The target is a DUF458 domain-containing protein from Bacillales.

Target sequence: MATTHPLEFRNTTERGLSLNMVHERILHFMRLDTQATYKFIIGTDCQVHPGHTKFITGIVIQRMGKGAWACYRQVIVQRALHSIREKLSMETALSEEIAMFFDESKRRSMEDIVLPNVYQGASFDMYIHIDAGDDRNKNRTAKYVQEMISRVETMGMVPVIKPDCYVASSYANRYSKTPFYSVYDSQEVMENGLQDNMEPLVRSDPSDHSS

Starting nanobody, numbered sequentially along the chain: QVQLVESGGGLVQAGDSLRLSCAASGRTSSNYISGWFRQALGKEREFVAVITWFGGSTYYTDSVKGRFTISRDNAKNTVYLQMNSLKPEDTAVYYCARARYGSLGSAIQPEGYDYWGQGTQVTVSS

Co-folded model of the target and the binder:
């Protein structure tokens, strides 16, 4: 079962971020360039470790071609979850929790930053990245993935699955595969736009995901 | 498929008000944005107003700001355009449109929309 003890969001420069603080950091990042194209992305990944399962949810606001601001949250389930269905359902539920926090008024606050400049090319889109699991047998995973896609669409966000779900498959995965007591893999942390001038996430153009 | 039906157009005098409605029917999927466009005789279809379905944000072309108000009723799956202080230059066929997915950057372009109504004529005499 998932722990209900809240773990706050963090990145390399800040810790103890509540979701309200995350919202304010996103608004601040967007206000620095109101004519840019933005992607707001939520993605969750998990890894099973001895005695626990570690879920990482990443939140990214990407300014296309001009860096990103990102943070993540850890949730630990105190048993090893081995069911692919259970892991995917939990990953989706954790991403949905974040999407529900960003309600109508919070979405409006972000949309309103760019809408006055749409004639100058400003834009804003919201995505949930779904890590469709890691495997070649797609019949069972495809059944569950389609349900998750439908849930994301009803939340007014664009679902993205493999191979283009990089917030789940790369950013969150970096933190989920580190055991609960290990903190020493820092390479990806420096790449995640934790400062305004950091490089953007890997994809700045349309992916090869059946566009 | 989503079908959009406009209503509320007509002939009015300058200074009058009209309210256009755009009702959606058929099987609904997620809606991202809803917009109004207009096309005057001999001109290209131009953006008038947009509302986001989940955030409720609105944006207007400059010539209608302060006079037109876009709104939505989620329960009726209907979008409205309240047009006040109408001018002869507002004369056009008005079209409602919706996008299933979309970027806000595409909101001002007809190509950003997947579904269109048939249009309703608004004529404003002086």

All structures and binding outcomes here are a computer model's predictions, not measurements.

## Design 1: S103K and G105M

Substituting S103K and G105M in the binder's CDR3 is strongly disfavored by the calculation. In the starting nanobody, S103 and the backbone of G105 both hydrogen-bond to target S123, whereas the variant has no reliable pose. Two long side chains may crowd a closely approaching loop. The starting sequence remains the incumbent, the best design so far.

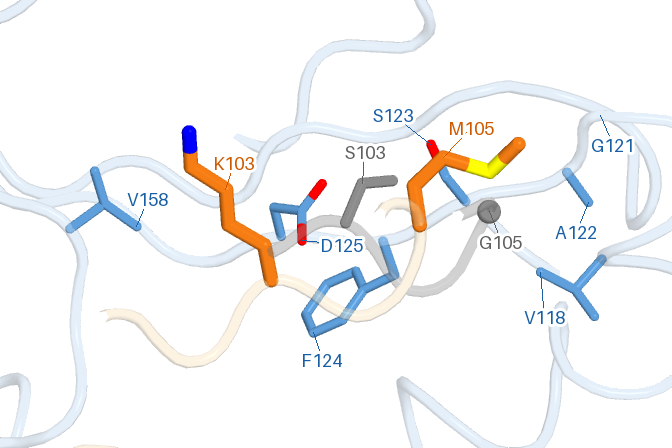
S103K and G105M near target S123, F124 and D125, with old side chains in gray, new ones in orange and target residues in blue. In every panel, a dashed line is a polar contact in that particular model; the text goes by what most predictions agree on, which may be fewer bonds.

## Design 2: I33T and Q109N

The binder takes I33T in CDR1 and Q109N in CDR3, and the calculation favors the pair. Neither position touches the target steadily, before or after. Elsewhere, binder W53 gains packing against target G156 and M157, while binder F54 trades target M155 for M126. The smaller side chains may let the loops settle differently, an indirect effect that cannot be assigned to either alone. Both substitutions are carried forward.

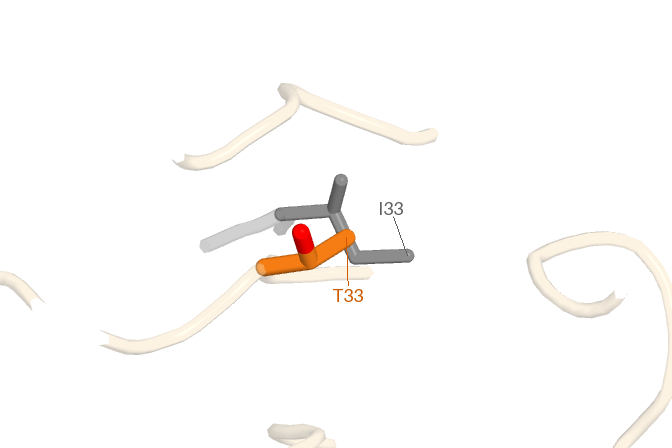
I33T, with no target residue near enough to be drawn.

## Design 3: F54Y and S103F

F54Y in CDR2 with S103F in CDR3 is heavily disfavored. The incumbent's F54 rests against target D125, M126 and V158, but the tyrosine lies against target E104 and R107. Binder S103 hydrogen-bonds to target S123 and D125; phenylalanine, lacking a hydroxyl, only grazes target F124 and D125. The bond from binder G105 to target S123 also goes, as does the salt bridge from binder R72 to target E104, suggesting a broadly disturbed fit.

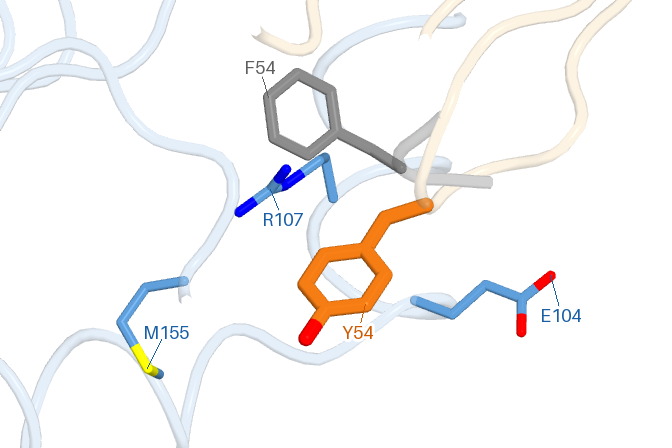
F54Y near target E104, R107 and M155, with the old binder laid onto the new pose.

## Design 4: G55H and Y59R

Two CDR2 substitutions, G55H and Y59R, are disfavored by a wide margin. In the incumbent, the G55 backbone hydrogen-bonds to target R108 and E111, and binder Y59 covers target L115, V118 and Y119. The model cannot place the variant with confidence. Histidine may lack room beside the target helix, and arginine may be a poor replacement for a ring on that largely nonpolar patch.

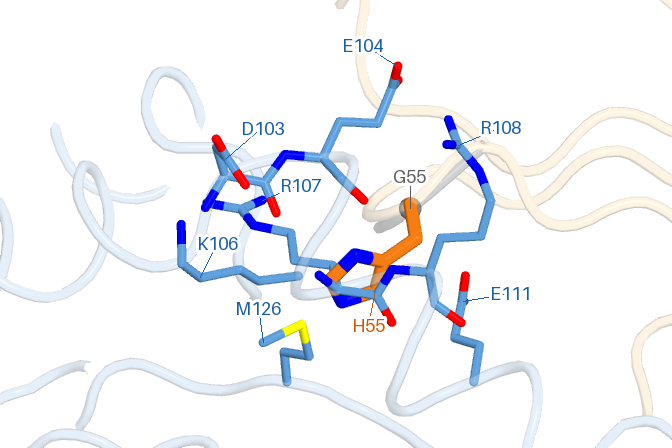
G55H laid onto the earlier pose, near target E104, R107, R108 and E111.

## Design 5: Y101L and L104D

With Y101L and L104D in CDR3, the design is strongly disfavored. Binder Y101 normally hydrogen-bonds to target E153 and packs against E153, V158 and P159, while binder L104 meets target L115 and V118. No dependable pose emerges for the variant. It both removes the tyrosine's ring and hydroxyl and puts a charge near nonpolar residues, so either change could be responsible.

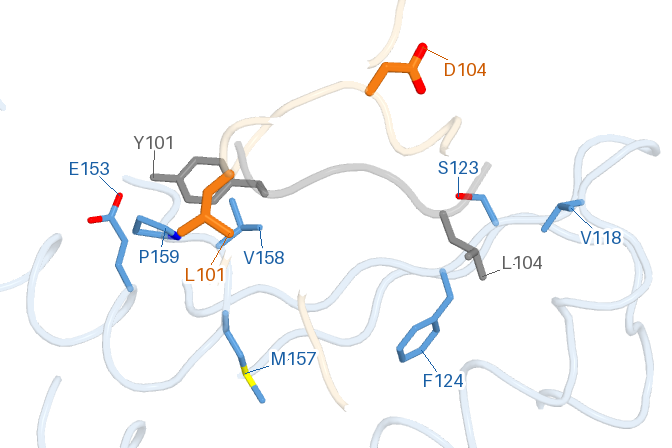
Y101L and L104D laid onto the earlier pose, near target V118, E153, V158 and P159.

## Design 6: Y101M and L104E

The same positions now take Y101M and L104E, which the calculation also sharply disfavors. The pose is again too uncertain to give new contacts. Methionine, like leucine, cannot reproduce the tyrosine's hydrogen bond to target E153 or its flat face against target V158 and P159. That is a plausible shared cause, but both designs also put an acid at binder position 104, so neither isolates it.

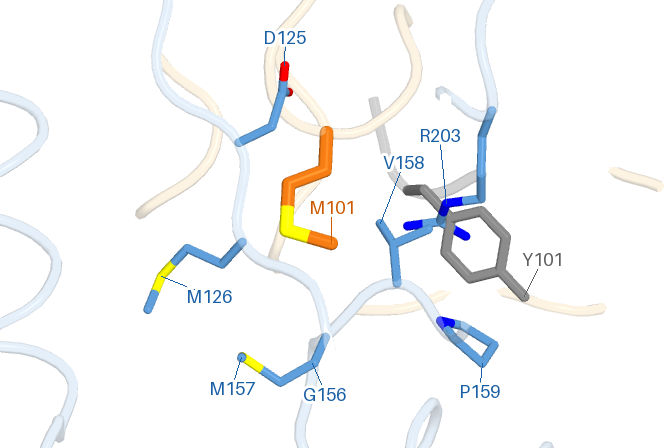
Y101M near target M157, V158 and P159.

## Design 7: F54P and G105S

F54P in CDR2 and G105S in CDR3 are together neither favored nor disfavored to any real degree. The pose shifts, and proline meets target M155 instead of the phenylalanine's partners D125, M126 and V158. Binder S105 packs against target S123, where glycine had a hydrogen bond, and bonds to target E111 and the F124 backbone. Binder T52 loses target E111, while binder S57 and T58 gain bonds to target E104 and R108, respectively. Gains and losses appear to cancel, and the incumbent stays.

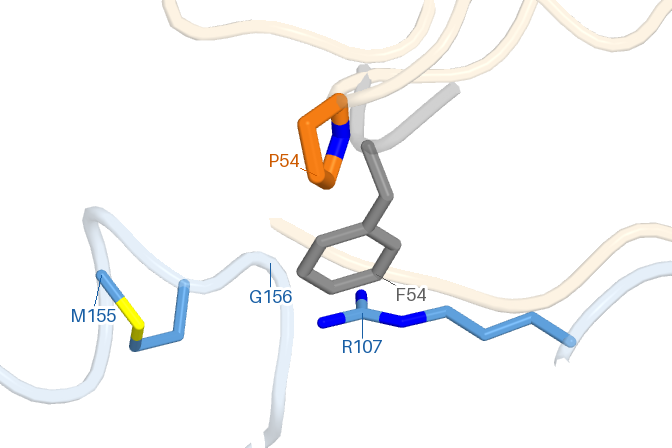
F54P near target R107, M155 and G156, with the old binder laid onto the new pose.

## Design 8: F54D and L104M

Combining F54D in CDR2 with L104M in CDR3 is strongly disfavored. The variant finds no convincing placement. Aspartate would replace an aromatic ring with a negative charge beside target D125 and the nonpolar M126 and V158, a likely mismatch. Methionine for leucine near target L115 and V118 is chemically milder, though its share of the outcome is unknown.

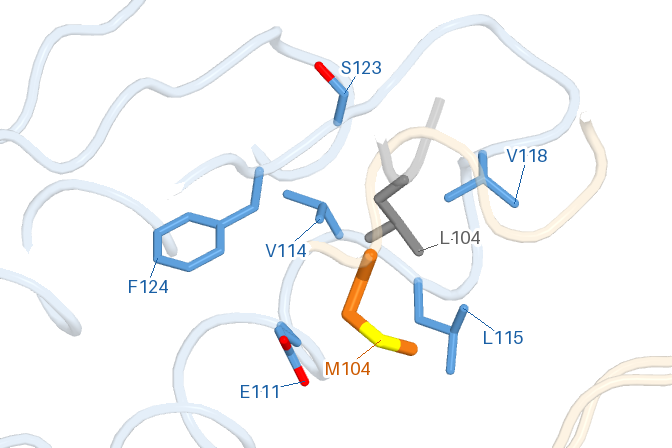
L104M near target V114, L115, V118 and F124.

## Design 9: F54W and L104Q

F54W and L104Q, at those same sites, give a design that the calculation heavily disfavors. Tryptophan keeps target M126 and reaches R107, but no longer packs against D125 or V158. Binder Q104 exchanges the leucine's packing against target L115 and V118 for a backbone hydrogen bond to target D125, and binder G105 loses its bond to target S123. Together with design 3, this suggests that being aromatic may not be enough at binder position 54.

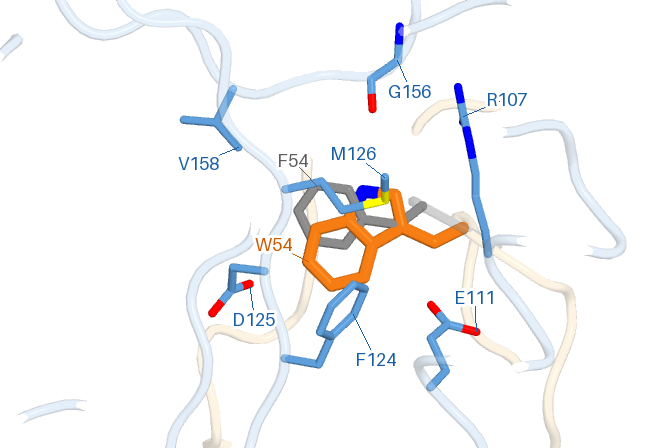
F54W near target R107, D125, M126 and V158.

## Design 10: W53Y and I108V

W53Y in CDR2 with I108V in CDR3 is favored by the calculation. Tyrosine retains the tryptophan's packing against target G156 and M157, gives up V158, and adds a hydrogen bond to the M157 backbone. Valine, like isoleucine before it, rests against target Y119. The added bond is a plausible source of the gain, since tyrosine can pack while offering a hydroxyl to exposed backbone, but the substitutions are not tested separately. Both enter the incumbent.

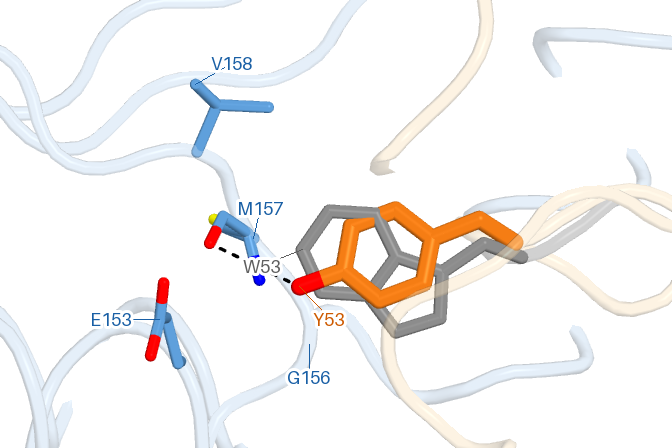
W53Y near target E153, G156, M157 and V158.

## Design 11: G56E and S57T

The neighboring CDR2 substitutions G56E and S57T are disfavored by a large margin. The incumbent's G56 only brushes target E104, R108 and E111, while its S57 packs against and hydrogen-bonds to target E111. The variant's pose is unreliable. A new glutamate might be repelled by the two target acids, and threonine's extra methyl might hinder the bond that serine makes.

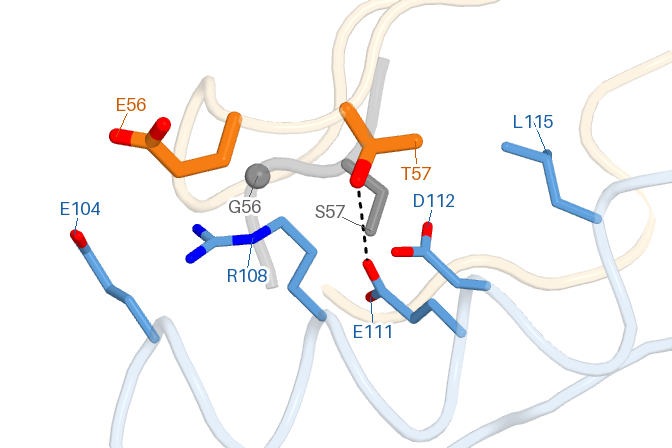
G56E and S57T near target E104, R108, E111 and D112.

## Design 12: S103R and G105S

When CDR3 takes S103R and G105S, the result is strongly disfavored. Both positions give up their hydrogen bonds to target S123: arginine lies against target D125 and V158, and the new serine bonds to D125. Although some contacts form elsewhere, binder Y53 loses both its bond and its packing with target M157. G105S is tolerated in design 7, so suspicion falls more on the bulky arginine, consistent with lysine and phenylalanine at this site.

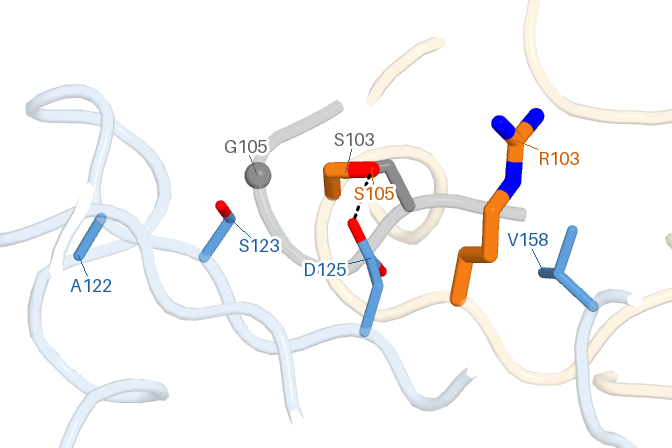
S103R and G105S near target A122, S123, D125 and V158.

## Design 13: T52N and G55Y

CDR2 receives T52N and G55Y, a pair the calculation sharply disfavors. Binder T52 packs against and hydrogen-bonds to target E111, whereas asparagine makes no lasting contact. Binder Y55 lies against target D103, E104 and R107 and bonds to the E104 backbone, replacing the glycine's bonds to target R108 and E111. Binder Y53 also lets go of target M157. The new contacts apparently fail to repay those they displace.

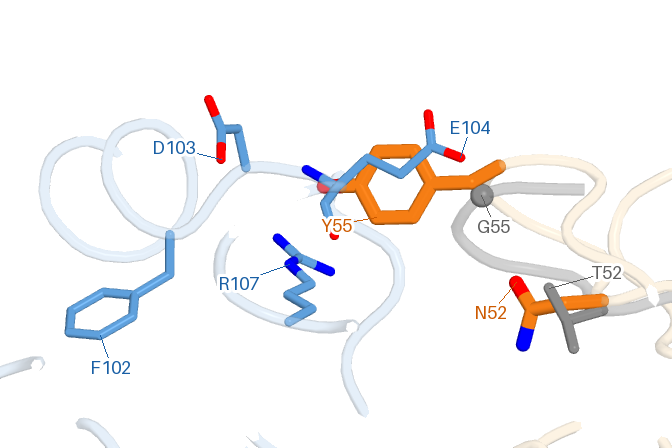
T52N and G55Y with target D103, E104 and R107, the old binder laid onto the new pose.

## Design 14: S57H and L104D

S57H in CDR2 together with L104D in CDR3 is heavily disfavored. In the incumbent, S57 hydrogen-bonds to target E111, and binder L104 rests against target E111, L115 and V118. The model settles on no trustworthy pose for the variant. Histidine may be too large for the serine's place, and aspartate may hold its charge uncomfortably near target E111.

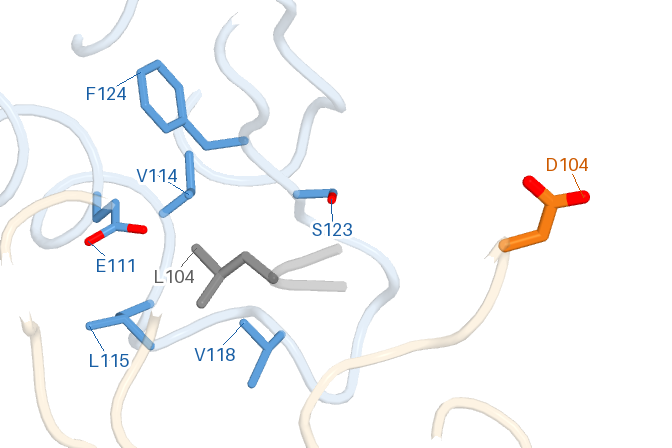
L104D laid onto the earlier pose, near target E111, L115 and V118.

## Design 15: L104E and A107V

With L104E and A107V in CDR3, the design is favored and becomes the incumbent. Binder E104 makes no steady contact, giving up the leucine's packing against target E111, L115 and V118. Binder V107, however, reaches target V118, where alanine had no stable partner. Binder S106 gains a hydrogen bond to the target's V118 backbone, framework T61 bonds to target Y119, and binder Y59 trades target Y119 for P116. Binder R72 loses its salt bridge to target E104, and binder S103 its bond to target S123.

The gains around target V118 plausibly outweigh these losses. L104E also appears in design 6, so its outcome depends on the surrounding sequence, and the loss of binder Y101 becomes the likelier problem there.

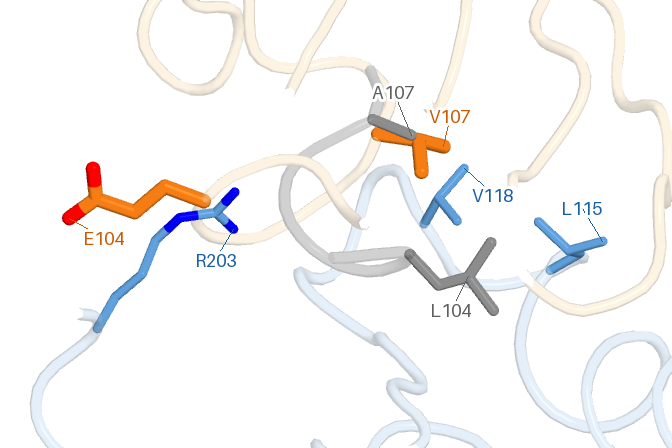
L104E and A107V near target L115, V118 and R203, with the old binder laid onto the new pose.

## What this target wants

Design 15 is the overall best, strongly favored over the start by the calculation. It carries I33T, W53Y, L104E, A107V, I108V and Q109N.

Final sequence: QVQLVESGGGLVQAGDSLRLSCAASGRTSSNYTSGWFRQALGKEREFVAVITYFGGSTYYTDSVKGRFTISRDNAKNTVYLQMNSLKPEDTAVYYCARARYGSEGSVVNPEGYDYWGQGTQVTVSS

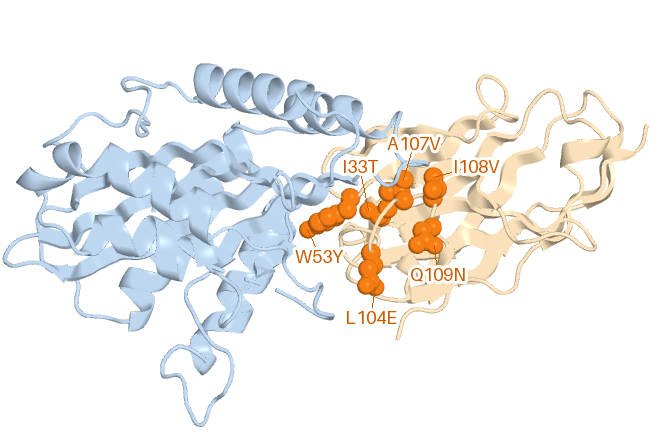
The whole final complex, with the target in pale blue, the binder in pale orange and side chains that differ from the start as orange spheres.

Because substitutions come in pairs, preferences at single positions are inferences. Against the target helix bearing R108 and E111, the predictions favor small CDR2 residues: hydroxyl-bearing T52 and S57, and glycines at 55 and 56.

Around target E153 to P159, they favor binder tyrosines at 53 and 101, which both pack and hydrogen-bond, with binder R100 supplying a salt bridge to target E153. Phenylalanine at binder 54 suits target M126 and V158, although proline is tolerated alongside G105S in a shifted pose.

On the target patch from L115 to Y119, they favor nonpolar packing by binder Y59, V107 and V108, supported by hydrogen bonds from binder T61 and S106. Binder 104 need not be hydrophobic when V107 is present.

The predictions argue against bulky residues at binder 103, larger or charged ones at 55 to 57, and replacing Y59 or Y101. Designs with tyrosine, tryptophan or aspartate at binder 54, or aspartate at binder 104, are likewise disfavored.